The target is a bacterial ribose-5-phosphate isomerase, an enzyme that interconverts ribose 5-phosphate and ribulose 5-phosphate. The site is a helical stretch and two neighboring loops, and the binder is a 94-residue miniprotein. All structures here are predicted, and the verdicts on binding are computed from them rather than measured.

Target sequence: MILYIGADHRGYHLKDKLKAWIQERGHEVVDCGNMMYDSNDDFPDFSFAVADKVAADPGSRGIVICGSGGGVSIAANKVKGIRCAAAVHVADVKHNRQNNDVNVLALSADFTDYDEAKELVEAFIEMEFEGEERCVRRLNKIAKRDR

Starting binder: HLSDDDLDRVRRRFRAYDELFDQIDRLGGVAGNRLAPELYQIEQAYSAGNPEIAEYRQERREARQAARYGNRSGSPPMTEAEIAARIRELRAQQ

Structure prediction before any mutation:
Amino acid sequence: MILYIGADHRGYHLKDKLKAWIQERGHEVVDCGNMMYDSNDDFPDFSFAVADKVAADPGSRGIVICGSGGGVSIAANKVKGIRCAAAVHVADVKHNRQNNDVNVLALSADFTDYDEAKELVEAFIEMEFEGEERCVRRLNKIAKRDR
Amino acid sequence: HLSDDDLDRVRRRFRAYDELFDQIDRLGGVAGNRLAPELYQIEQAYSAGNPEIAEYRQERREARQAARYGNRSGSPPMTEAEIAARIRELRAQQ
């Protein structure tokens, strides 16, 4: 699976460690930035970069990281075709994959350590959208609001 | 060009950075997400303006990423406060 990953300075360290781990697990990871630590960077730049790649690459998924996870989630969801959810519990990740076809995971570097992040990302990679008719209907309603 | 003495000094400095990154990884929790940026900052500042040091910094970063599981040193674990204090000491030397 191809994963696009991006983070601002607050998520830079967590991104750096997750990249190595994802590659070790046999997935392709594409780093959408920041490529260096820069305390003056802004999270929307990296959230948009990830979201644009995911939207253009069917079957791919994205990971976006900032301090709270909220900002990158807001920015990613402005991109047509993106369903981004922030998560701190594996159960939330599984539910959003299975029922909401979430294609971008938002992580909080303030509240998520490396071991926790690995569990969330593993669940995000492994879980499939179930495709139940009621879930598809709801997603189509959301998609009608996309620009 | 860096002299042999200068290269030895650079290697000693990066050995200290590598040890602290390992200690941050061993510490666990979200503290590492806050502490590692401080090391990135002093590492970048130390490398600034010298391409040979900047190249060595990149080599060390790649080596740390490659050493994923097997090289946790025999050094005693440090607390968050001890790691922070050591970072401040290194910053003051620059």

The target's helical stretch presents Tyr12, His13, Asp16 and Lys17. One loop runs from Met36 to Ser39, the other from Ala109 to Asp113. Each step mutates the working design, the best so far, and is compared with it.

The first step changes Arg61 to Lys and Tyr69 to Phe. Arg61, in the binder's third helix, hydrogen-bonds to target Tyr12 and forms a salt bridge with target Asp16. Tyr69, in the following loop, rests against and hydrogen-bonds to target Glu24. The pair is predicted to be harmful and is dropped. No reliable bound arrangement emerges, so the cause is unclear.

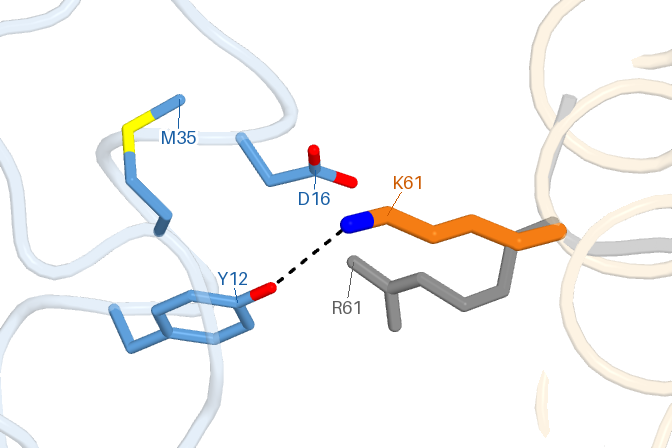
Arg61 to Lys near target Tyr12, Asp16 and Met35, with the old side chain gray, the new one orange and target residues blue. In every panel, a dashed line is a polar contact in that particular model; the text goes by what most predictions agree on, which may be fewer bonds.

Next come Gly29 to Gln and Ala36 to His. Gly29, in a loop, grazes target Asp113, while Ala36, in the second helix, sits against target His13. This variant is predicted to bind far worse, and its placement is uncertain. Both side chains grow, so crowding is a possible cause.

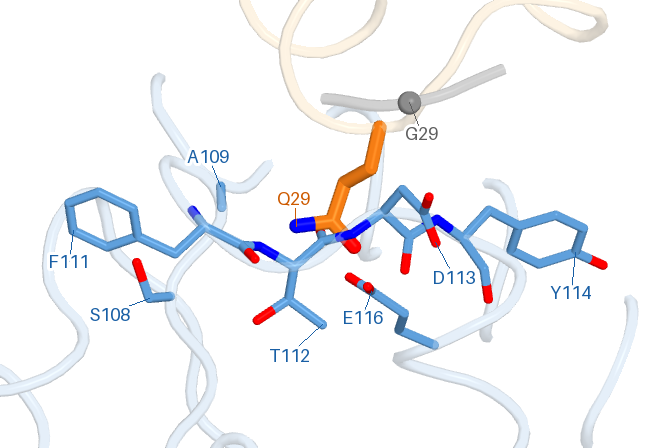
Gly29 to Gln, overlaid on the earlier design's pose, beside target Phe111, Thr112 and Asp113.

The following step combines Val30 to Ile, Ala36 to Gly and Arg68 to Leu. In the second helix, Val30 nestles against target Asp110 through Asp113 and Ala36 meets target His13; the loop residue Arg68 brushes target Ala20. The predicted effect is negative. With no dependable model of the complex, no one mutation can be blamed.

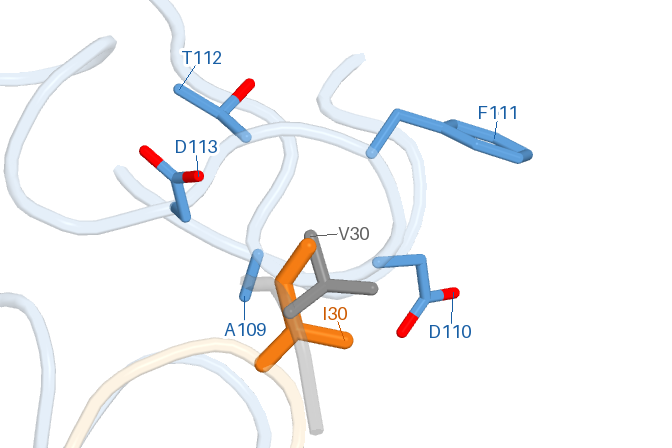
Val30 to Ile beside target residues Ala109 through Asp113.

Arg57 to Gly removes a third-helix side chain that only skims target Met36. It is predicted to be helpful and enters the working design. Gly57 makes no lasting contact. Elsewhere, binder Asp25 now packs against target Lys17, its salt-bridge partner, and binder Arg61 loses its bridge to target Asp16. The binder may settle differently, but these contacts do not clearly explain the gain.

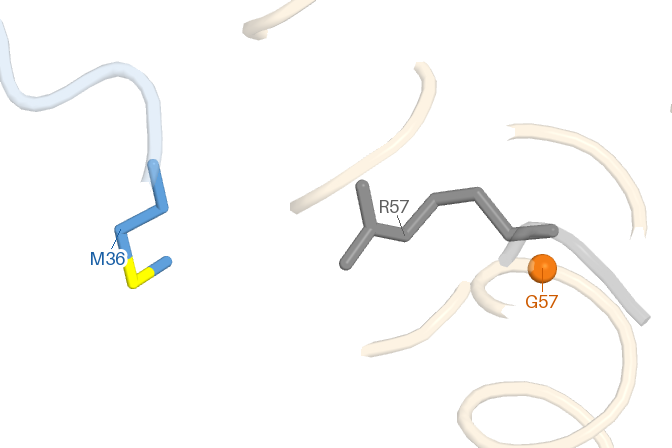
Arg57 to Gly near target Met36.

Pro37 to Thr is then paired with Gln65 to Arg. Pro37, in the binder's second helix, lies against the target's Tyr37, and Gln65, in the third, hydrogen-bonds to target Asp16. The predicted effect is strongly negative, so the working design stands. The model cannot place this variant with confidence, leaving no contacts to interpret.

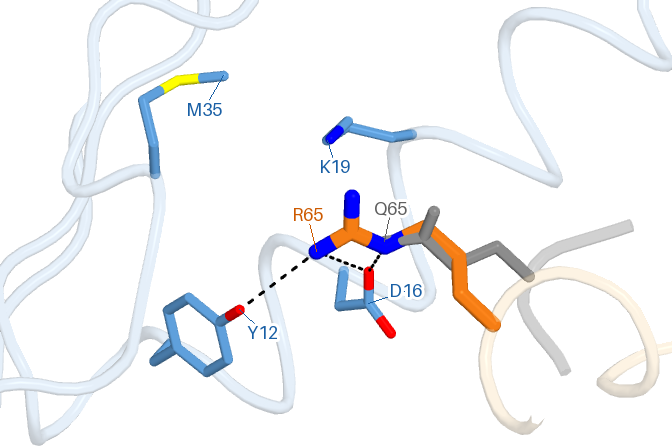
Gln65 to Arg near target Tyr12, Asp16, Lys19 and Met35.

Another step takes Pro37 to Thr, Gln44 to Glu and Arg72 to His. Pro37 leans on target Tyr37. Gln44, further along the same helix, now touches target Met36 and hydrogen-bonds to the backbone of target Tyr37, while the loop residue Arg72 has no regular partner. The variant is predicted to bind better, and all three mutations are kept. Glu44 packs against target Tyr37 and hydrogen-bonds to both backbone and side chain of target Ser39. Carboxylates are good acceptors, and these bonds may outweigh the like charge of nearby target Asp38. Thr37 makes only glancing contacts and His72 no steady ones, so Glu44 is the likeliest contributor, though it is not tested alone.

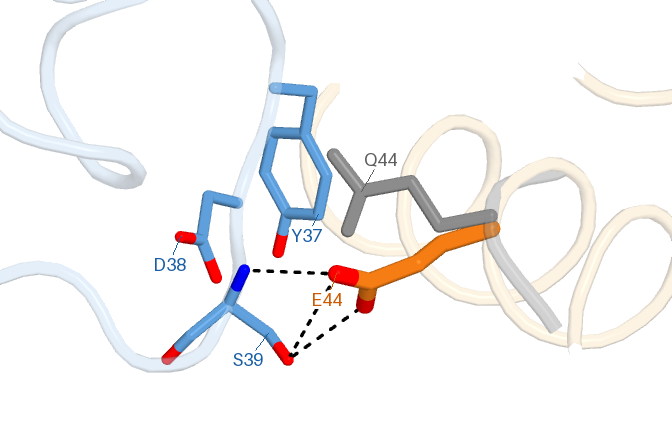
Gln44 to Glu beside target Tyr37, Asp38 and Ser39, with the old binder overlaid on the new pose.

Now Glu44 goes to Asp, Gln58 to Glu and Tyr69 to Phe. Glu44 holds target Ser39, Gln58 in the third helix grazes target Met36, and Tyr69 now brushes target Lys17 and Tyr114. Together these are predicted to be very harmful. Glu58 and Phe69 pack more firmly against those same neighbors, but Asp44 loses the hydrogen bonds to target Ser39. Asp keeps the charge of Glu with one carbon less, so reach is probably the problem.

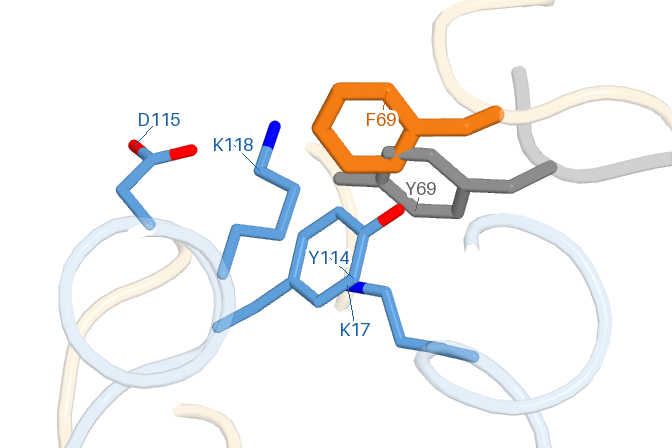
Tyr69 to Phe near target Lys17, Tyr114, Asp115 and Lys118.

The next combination is Tyr40 to Trp, Glu44 to Val and Tyr69 to Ser. Tyr40, in the second helix, sits among target Tyr12, His13 and Tyr37 and hydrogen-bonds to the histidine. Glu44 bonds to target Ser39, and Tyr69 lightly meets target Lys17 and Tyr114. Predicted binding is far worse, with no trustworthy pose. Trp may be too bulky here, and Val has no polar group to offer the serine.

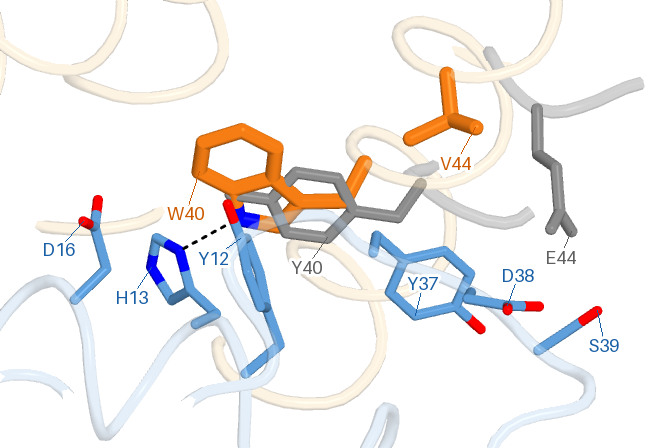
Tyr40 to Trp and Glu44 to Val among target Tyr12, His13, Tyr37 and Ser39.

Arg61 to Glu comes with Arg68 to Tyr and Tyr69 to Gly. Arg61 by now just rests on target Tyr12, Arg68 has no steady contact, and Tyr69 still skims target Lys17 and Tyr114. The predicted effect is positive, and this becomes the working design. Tyr68 lies across target Asp16, Lys17 and Ala20, while Gly69 grazes target Glu24. Glu61 packs against and hydrogen-bonds to target Tyr12, despite the like charge of target Asp16. The ring's new packing and this bond plausibly offset the loss of binder Tyr40's hydrogen bond to target His13.

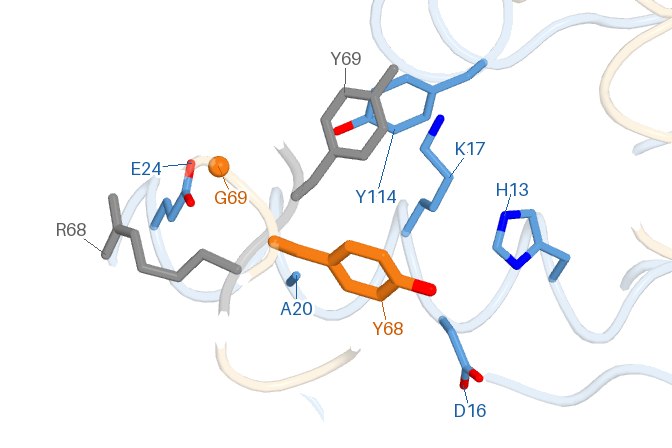
Arg68 to Tyr and Tyr69 to Gly near target Asp16, Lys17, Ala20 and Glu24.

Gln41 to Glu and Gln65 to Arg follow. Gln41, in the second helix, lies against target Tyr37, and Gln65 touches and hydrogen-bonds to target Asp16. The pair is predicted to be helpful and is carried forward. Glu41 adds a hydrogen bond to target Tyr37, and Arg65 forms a salt bridge with target Asp16, though near the positive target Lys19. Binder Thr37 now packs against target Tyr37, and binder Tyr40 regains its bond to target His13. Thr37 and Arg65 were predicted to be harmful together earlier, so their value seems to depend on their surroundings; Glu61 replacing a nearby arginine may help.

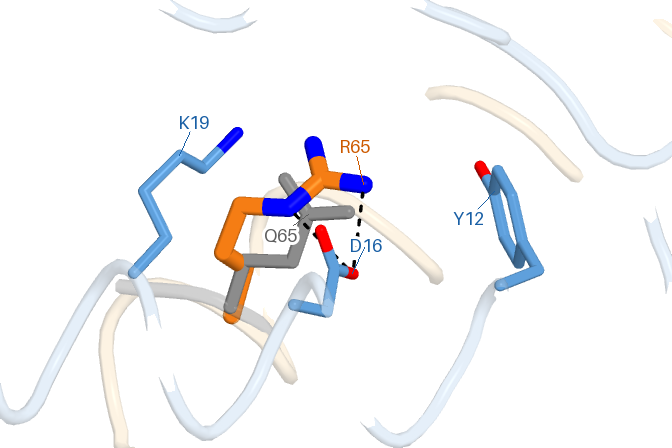
Gln65 to Arg near target Tyr12, Asp16 and Lys19.

The next step makes Val30 to Ile, Ala36 to Lys and Glu41 to Phe. Val30 fits against the target's Phe111 loop, Ala36 meets target His13, and Glu41 bonds to target Tyr37. The variant is predicted to bind much worse and finds no convincing placement. Lys may crowd the histidine, and Phe cannot keep the hydrogen bond, but the effects cannot be separated.

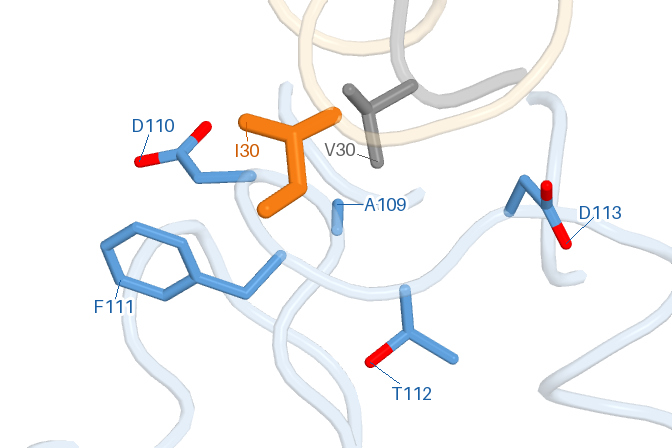
Val30 to Ile against the target loop from Ala109 to Asp113.

Asn33 to Met alters a second-helix residue that hydrogen-bonds to the backbone of target Ala109 and Thr112. Its predicted effect is strongly negative. Met33 packs against target His13 and Leu14 instead, and binder Val30 loses touch with target Asp110. This mutation stands alone, so the loss belongs to it: greasy contact apparently cannot replace an amide that pairs with the loop's backbone.

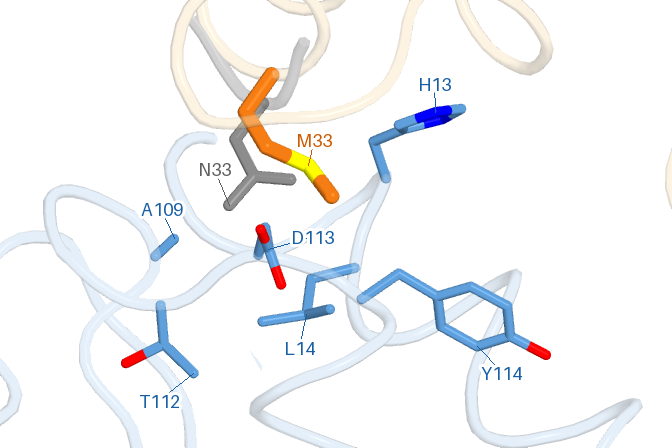
Asn33 to Met among target His13, Leu14, Ala109 and Thr112.

Then come Asp25 to Ala, Arg65 to Leu and Gly69 to Phe. Asp25, in the first helix, hydrogen-bonds to target His13 and forms a salt bridge with target Lys17. Arg65 pairs with target Asp16, and Gly69 has no lasting contact. The set is predicted to be very harmful. No reliable pose results, but removing the partners of both charged target residues is a plausible cause.

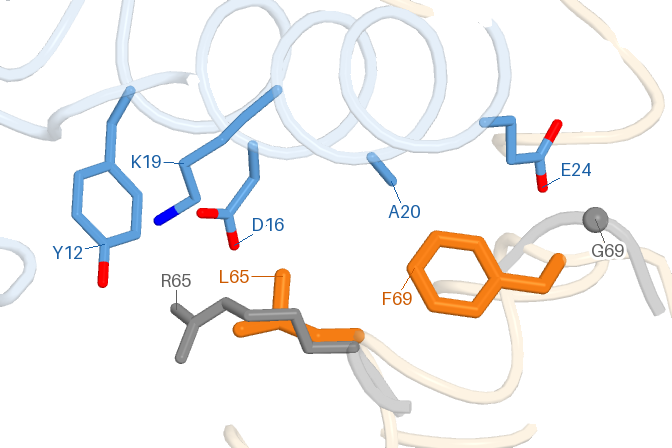
Gly69 to Phe and Arg65 to Leu, overlaid on the earlier design's pose, near target Asp16, Lys19, Ala20 and Glu24.

Glu61 to Pro replaces the side chain that lies against and bonds to target Tyr12. Binding is predicted to be far worse. Pro61 has no steady contact, and binder Tyr68 slips off target Ala20. Proline lacks a backbone NH, so besides giving up the tyrosine it may distort the third helix.

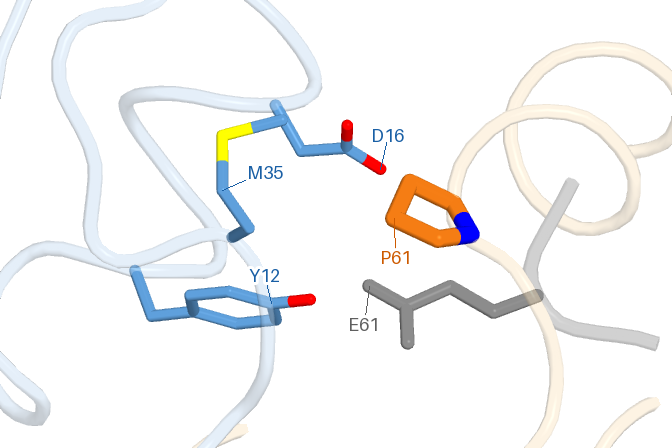
Glu61 to Pro near target Tyr12, Asp16 and Met35, with the old binder overlaid on the new pose.

Val30 to Lys is tried with Ala36 to Gly and Glu61 to Asp. The old residues meet the target's Phe111 loop, His13 and Tyr12, respectively. The predicted effect is large and negative. Lys30 gains a salt bridge with target Glu116 but keeps only Phe111 of its former neighbors. Gly36 hardly reaches target His13, and Asp61 loses target Tyr12. Binder Phe21 picks up target His13, binder Tyr40 switches its hydrogen bond to target Asp16, and the grip on target Tyr37 loosens. The new contacts seem a poor trade for the original fit.

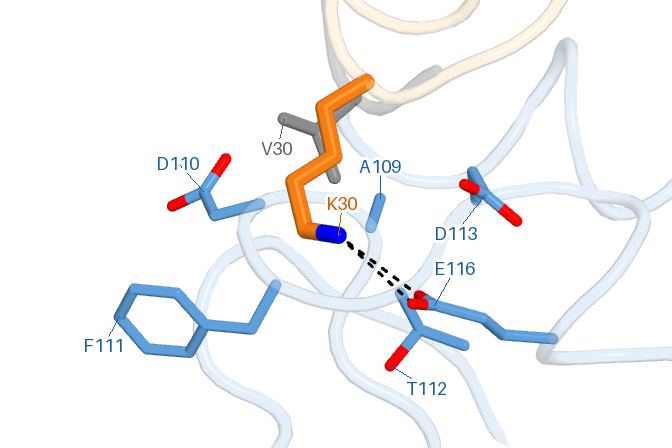
Val30 to Lys near target Ala109 through Asp113 and Glu116.

A further step makes Val30 to Arg, Glu44 to Ala and Arg65 to Gln, at residues that engage the target's Phe111 loop, Ser39 and Asp16, respectively. This variant is predicted to bind far worse and is discarded. Arg30 touches only target Phe111, bonding to its backbone, and Ala44 has no steady contact. Gln65 keeps a hydrogen bond to target Asp16 without the charge pairing, and binder Tyr40 loses its bond to target His13. Any of these losses may contribute.

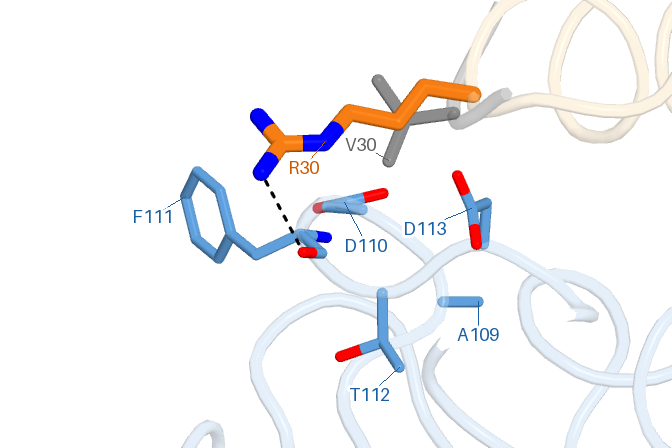
Val30 to Arg beside target Ala109 through Asp113.

The best design overall is the one formed when Gln41 to Glu and Gln65 to Arg joined the working design. It also carries Thr37, Glu44, Gly57, Glu61, Tyr68, Gly69 and His72. It is predicted to bind far better than the start, with a confidently modelled interface.

Final binder: HLSDDDLDRVRRRFRAYDELFDQIDRLGGVAGNRLATELYEIEEAYSAGNPEIAEYGQEREEARRAAYGGNHSGSPPMTEAEIAARIRELRAQQ

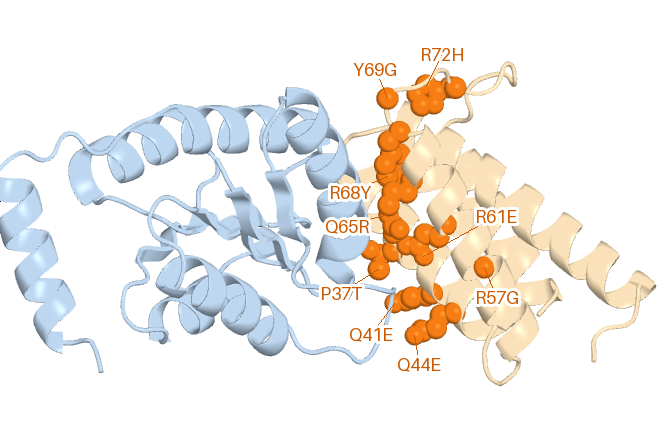
The final complex, with the target pale blue, the binder pale orange and side chains that differ from the start as orange spheres.

For this target, the predictions favor a second helix that spans both loops. It wants compact Val30 and the amide of Asn33 at the target's Phe111 loop, small Ala36 against target His13, and Tyr40 among target Tyr12, His13 and Tyr37. At the other loop, binder Thr37 and Glu41 meet target Tyr37, and Glu44 reaches target Ser39. Along the target helix, the predictions favor acidic Asp25 opposite target Lys17, Glu61 bonding to target Tyr12, basic Arg65 opposite target Asp16, and the ring of Tyr68 lying over target Ala20.

The clearest things to avoid are Met at binder position 33 and Pro at 61, each predicted to be very harmful alone. Evidence from combined mutations is less certain, but it argues against long charged side chains at 30, resizing Ala36, shortening Glu44 or Glu61, and removing the salt bridges to the target helix.